Substitutions in a minibinder against a Rubrobacter monooxygenase

The surface covered by the binder, on a monooxygenase from Rubrobacter, consisted mainly of two helical stretches and their adjoining loops. Small and aliphatic residues occupied much of it, with acidic and other polar side chains around them. The 66-residue binder lay against it with both of its helices. All structures, and every gain, loss or absence of effect described here, were computed rather than measured.

Target sequence: MHVQIITFGLAGLSDEEYRSNCEAIAPAFTQLPGLIGKTWLANAETNTYGGVYLWRDRRAMENYEASDIYRGMLANPHLVGVNARSFSVIEAATSVTSNLDGPDRYEPETRLQYAPGGAVFLP

Starting binder sequence: MSSEERVALAMMLLDQIWFTSSEQIRYRKRLERGGDDERIERILRKLEKMKEKLVEMLIEVIKAEQ

In silico complex, binder last:
């Protein structure tokens, strides 16, 4: 498996507009060959948005980077400072920590609550 | 269609979906203020239908490349 992290800022587009757009286009991303899952990211405080993509392999990621939709997104003037990084997955370690979300694993007793500003990374 | 034309189409579809989302937000805020509710709800339904069609076209662009 291969992980891709893409981040960017918004220009001339609000947080609310971007979030609505993400919800609309998410079904189109289900059609990308070799995409296992995408976590959609938002941080209005730092004007930082993006996604964490889980690809079946590096080739599927590279095919996406060459695709018309990716190149069309990069040409969009509302996305500024696009940064893309990719990583191979350390499969054995990742397998140990996969699917840890259960009702009894975490019970907050005294609250320092961290709420991540995006969707949960899919298993 | 050339590669450059397909990229331009993808960018244009993405931009039109963003514009439609922006318009829906504007009209939803007008609806919260009240008055003219039936007309505004009709406009919101038209915008949703338009956005659905644009997303279908984006899906076809993705499929055509494969």

Each step altered the working design, meaning the best binder up to that point, and was compared with it. Substituted positions always belong to the binder.

Step 1. I to L at position 17 was predicted to be neutral and was not kept. In helix 1, isoleucine had packed against target I25, and leucine also reached target A24. Binder K51 and V55 lost A24, however, and binder L58 shifted from target A28 to I25, suggesting that packing was redistributed without net gain.

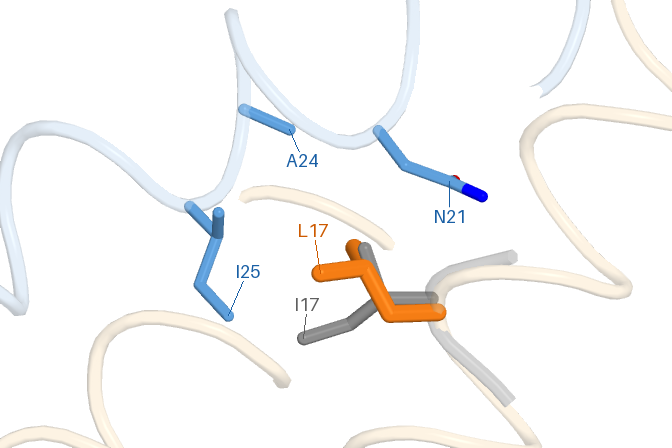
I to L at position 17 beside target N21, A24 and I25, with the old side chain gray, the new one orange and target residues blue. Dashes in these pictures mark polar contacts in a single prediction; only those that persist from model to model count as bonds in the text.

Step 2. K to Q at position 63 left computed binding about level, so lysine stayed. This helix 2 residue exchanged packing against target Q31 for a hydrogen bond to it. Such a bond may add little where water can satisfy both amides.

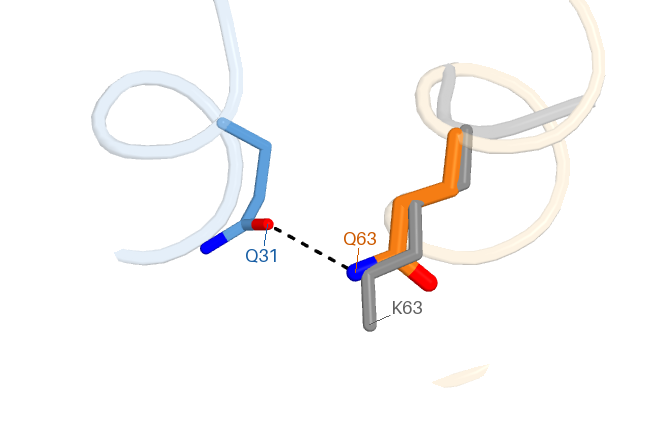
K to Q at position 63, with target Q31.

Step 3. M to A at position 11 was predicted to be beneficial and entered the working design. Methionine had reached from helix 1 to target G72 and A75, whereas alanine touched only G72. Glycine lets a neighboring helix approach closely, so a short, helix-favoring side chain may have fitted better despite the lost contact.

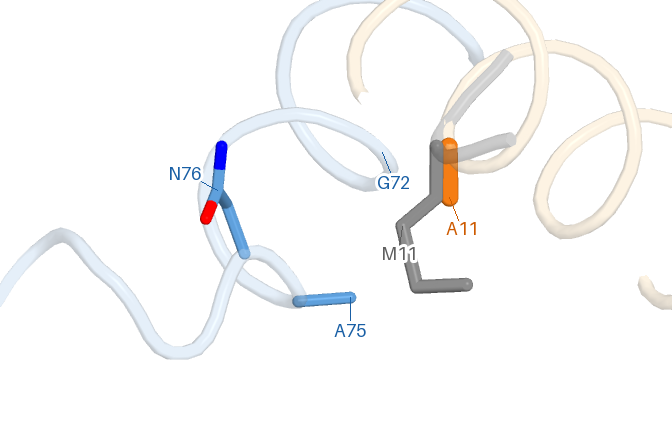
M to A at position 11, with target G72, A75 and N76.

Step 4. With L to F at position 58, computed binding went down, and leucine was retained. Both side chains packed from helix 2 against target A28 and I69. Elsewhere, binder S3 gained a hydrogen bond to target D68, while binder A10 lost D68 and binder K63 lost target Q31. The bulkier ring may have shifted the helices without finding new partners.

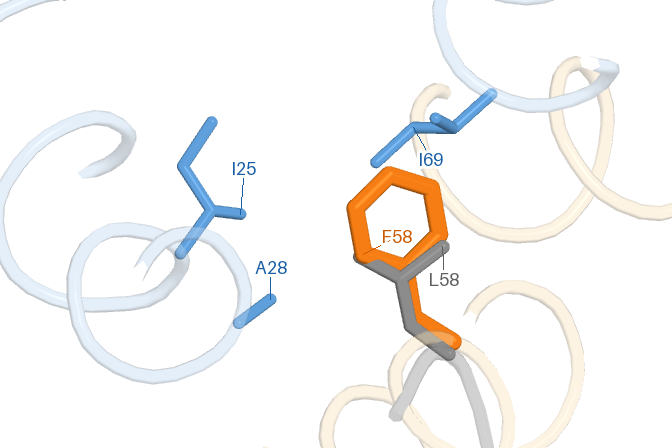
L to F at position 58, with target I25, A28 and I69.

Step 5. I to Q at position 59 was predicted to destabilize the complex and was discarded. Isoleucine had covered target A28 and Q31, but glutamine kept only A28. Binder A10 and I62 also lost their packing on target D68 and L32, respectively. A polar amide was probably a poor replacement for branched hydrocarbon in this part of helix 2.

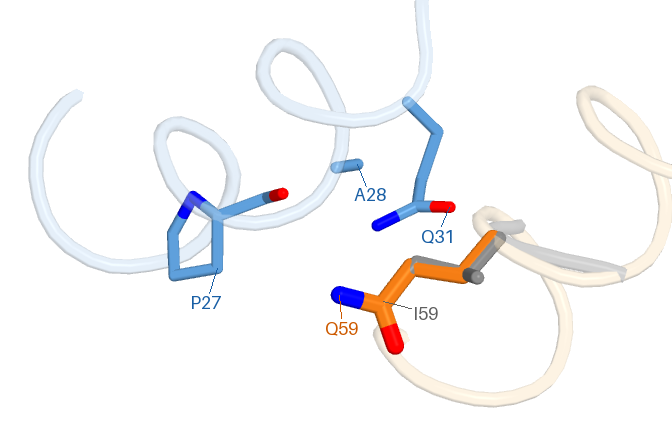
I to Q at position 59, with target P27, A28 and Q31.

Step 6. L to H at position 14 was predicted to be deleterious and was dropped. Leucine had packed from helix 1 against target M73, whereas histidine only grazed target N21, I25, I69, M73 and N76. Binder L58 and K63 also lost contact with target A28 and Q31. The polar ring likely paid a cost for shedding water in this largely nonpolar site, without packing firmly in return.

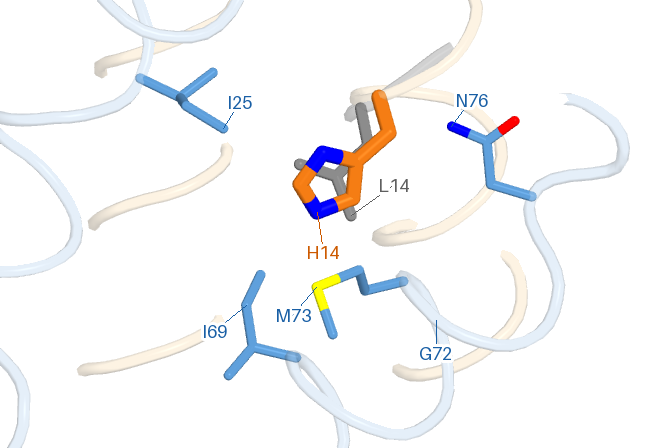
L to H at position 14, with target I25, I69, G72, M73 and N76.

Step 7. L to F at position 14 raised computed binding and was carried forward. Phenylalanine kept leucine's contact with target M73 and added I69 and G72. Binder A10 moved from target D68 to I69, and binder S3 formed a hydrogen bond to D68. Those two shifts had also accompanied histidine, so the gain more plausibly came from the large nonpolar ring filling the site.

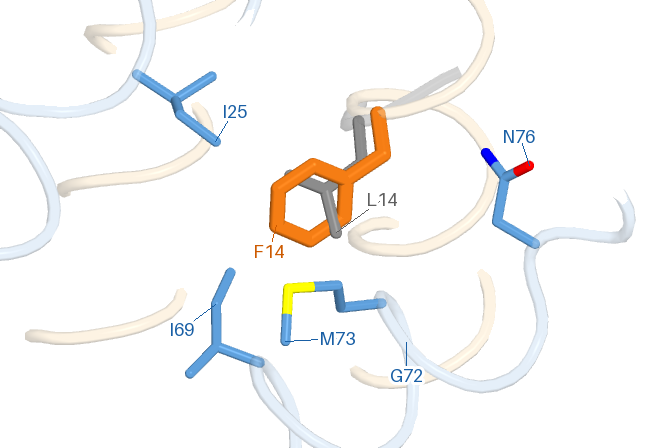
L to F at position 14, with target I25, I69, G72, M73 and N76.

Step 8. K to R at position 53 had no clear predicted effect and was not adopted. Neither side chain made a lasting contact with the target from this helix 2 position, and the positive charge was conserved.

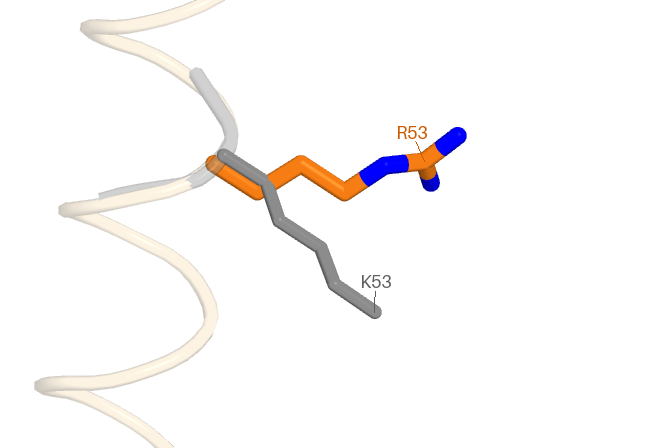
K to R at position 53, with no target residue near enough to be drawn.

Step 9. Computed binding went down with I to T at position 25, so isoleucine remained. It had packed from helix 1 against target E16 and E17. Threonine kept only E17, and the salt bridge from binder K29 to E16 disappeared. Glutamates offer hydrocarbon stems for packing, which a short side chain bearing a hydroxyl probably covered less well.

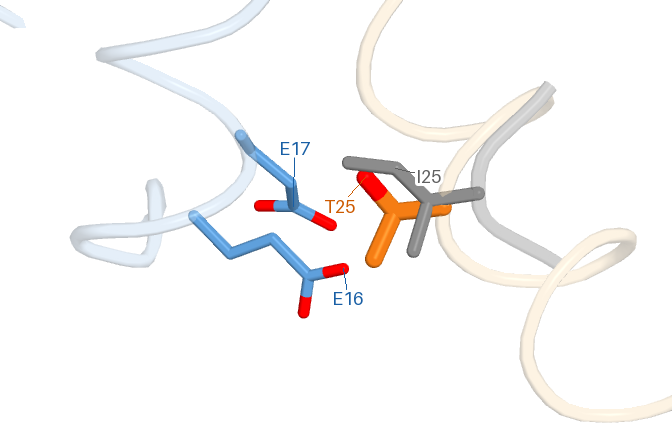
I to T at position 25, with target E16 and E17.

Step 10. F to M at position 14 was predicted to be deleterious, and phenylalanine was kept. Methionine touched the same target residues, I69, G72 and M73, but binder S3 lost its hydrogen bond to target D68 and binder A10 lost I69. A flexible chain may have supported the surrounding interface less well than a rigid ring.

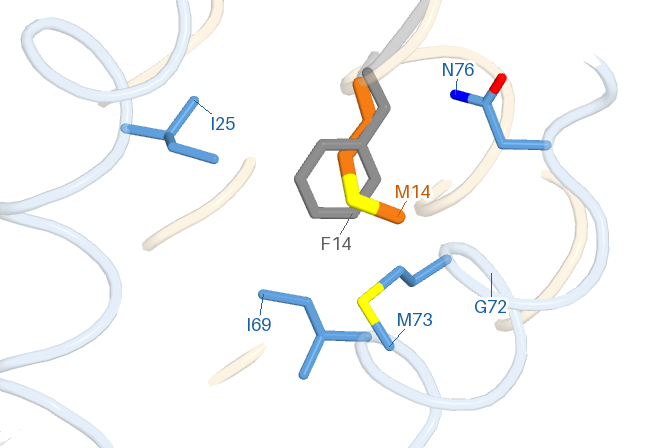
F to M at position 14, with target I25, I69, G72, M73 and N76.

Step 11. V to W at position 55 was predicted to destabilize the complex severely and was rejected. Valine had rested against target A24 from helix 2. With tryptophan, the binder could not be placed reliably, so no new contacts could be assigned. The indole was perhaps too large for the space between the helices of the two proteins.

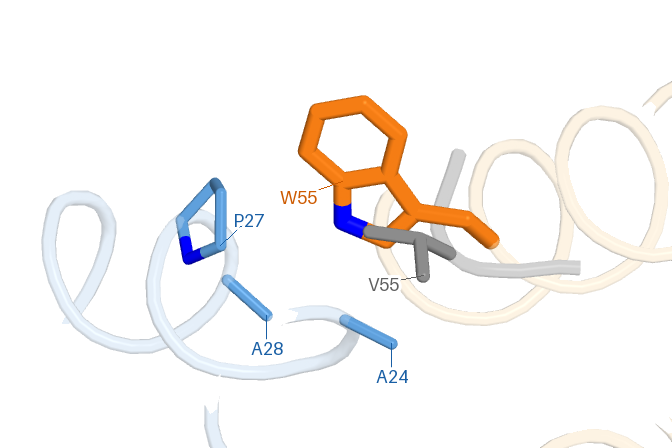
V to W at position 55, with target A24, P27 and A28.

Step 12. E to Q at position 48 was predicted to be neutral, leaving the working design unchanged. Neither residue engaged the target consistently from this part of helix 2, and removing the negative charge appeared to matter little.

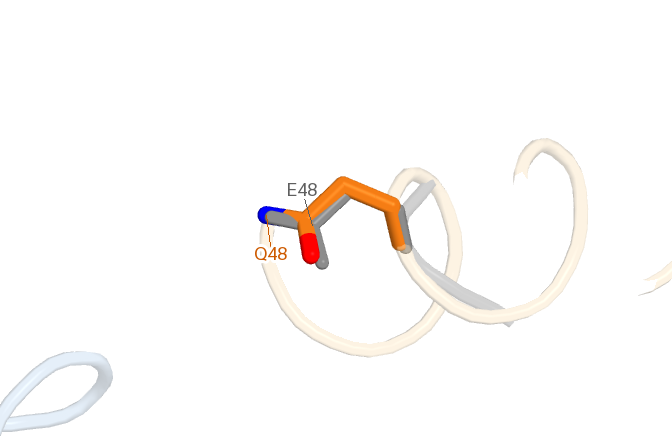
E to Q at position 48, with no target residue near enough to be drawn.

Step 13. E to Y at position 65 sent computed binding sharply down and was not retained. At the end of helix 2, glutamate had packed against target S67 and D68 and accepted a hydrogen bond from the D68 backbone. Tyrosine merely brushed D68, and binder W18 lost target L79. The backbone bond and close fit apparently outweighed any repulsion between the two nearby acidic side chains.

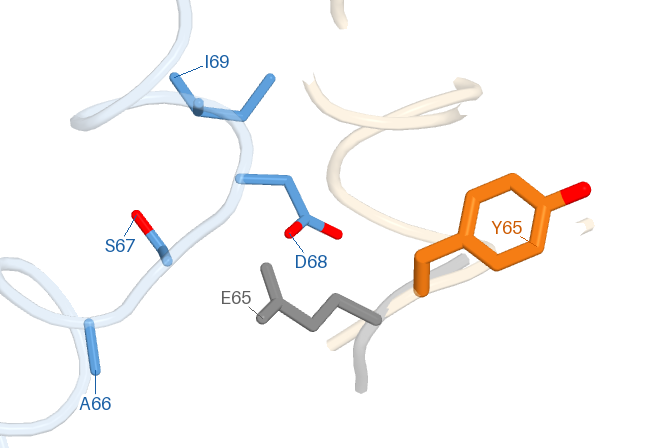
E to Y at position 65, with target A66, S67, D68 and I69.

Step 14. K to R at position 63 made no appreciable difference to computed binding and was set aside. Lysine by then had only marginal contact with target Q31, and arginine formed a hydrogen bond to it. As in step 2, this bond brought no evident benefit.

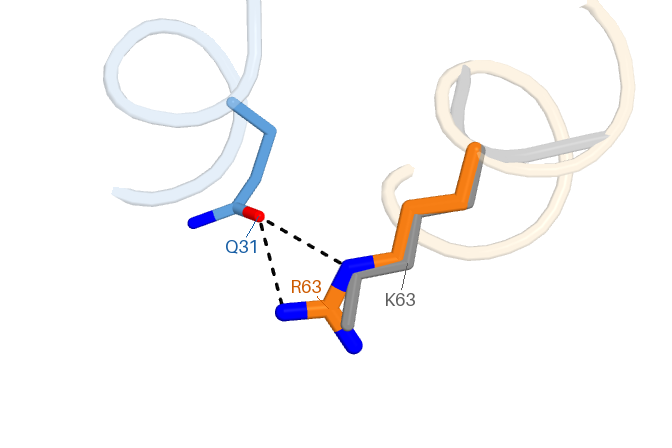
K to R at position 63, with target Q31.

Step 15. W to M at position 18 was predicted to stabilize the complex and joined the working design. Tryptophan had packed from helix 1 against target N21, N76, H78 and L79. Methionine kept N21 and N76, reached target L13, and hydrogen-bonded to N21 through its backbone. Binder S21 gained packing on target S20 and N21, although binder K51 lost a hydrogen bond to S20. The slimmer side chain may have let the helix settle closer.

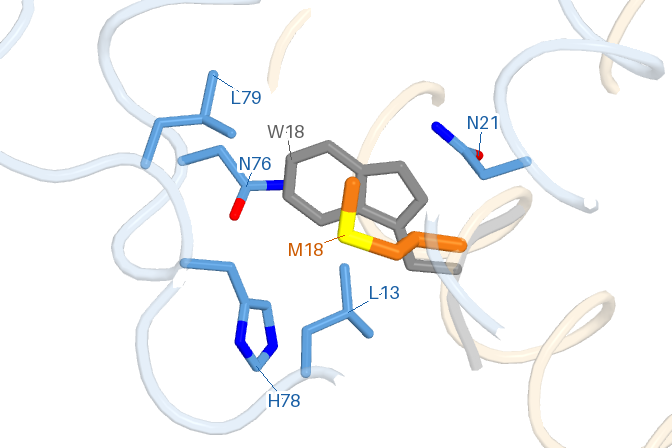
W to M at position 18, with target L13, N21, N76, H78 and L79.

Step 16. D to L at position 15, I to V at position 25 and V to L at position 61 were together predicted to be beneficial, and all were kept. In helix 1, aspartate had scarcely reached target N76, whereas leucine packed against N76 and P77. Valine at 25 preserved contact with both target E16 and E17, unlike the similarly sized but polar threonine. In helix 2, leucine at 61 turned a marginal contact with target I69 into steady packing, and binder E65 gained a hydrogen bond to the I69 backbone. Binder F14 lost target G72, binder L58 lost I69, and binder S22 lost its hydrogen bond to E17. Added nonpolar packing may explain the gain, but no single substitution could be credited.

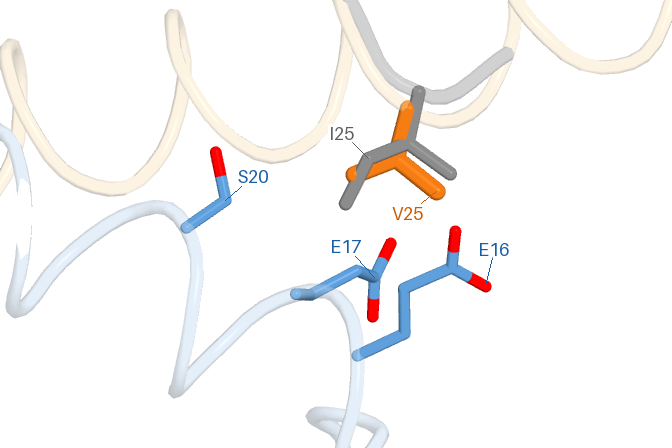
I to V at position 25, with target E16, E17 and S20.

The design from step 16 was the best overall. It carried A11, F14, L15, M18, V25 and L61, had a confidently modelled interface, and was predicted to bind far better than the starting design.

Final binder sequence: MSSEERVALAAMLFLQIMFTSSEQVRYRKRLERGGDDERIERILRKLEKMKEKLVEMLIELIKAEQ

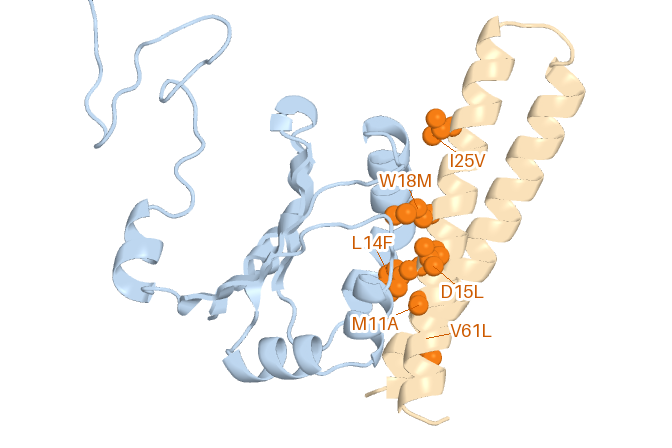
The final complex, with the target pale blue, the binder pale orange and the side chains that differ from the start as orange spheres.

For this target, the predictions favored nonpolar side chains matched to the available space. On binder helix 1, that meant a small residue at 11 over target G72, phenylalanine at 14 against I69 and M73, methionine rather than tryptophan at 18 near L13, N21 and N76, and a branched hydrocarbon at 25 along E16 and E17. On helix 2, they favored valine at 55, leucine at 58 and isoleucine at 59, facing the target helix that bears A24 and A28. Leucines at 15 and 61, against target P77 and I69, were supported only as part of a combined change.

The main polar preference was glutamate at binder position 65, bonded to the target backbone at D68 and I69. Salt bridges from binder R6 to target D68 and from binder K29 to target E16 were also present in the final model, although neither was tested directly. The substitutions tried at 17, 48, 53 and 63 changed little. The predictions argued against polar replacements at 14, 25 and 59, against an aromatic ring at 58, and most strongly against tryptophan at 55 and tyrosine at 65.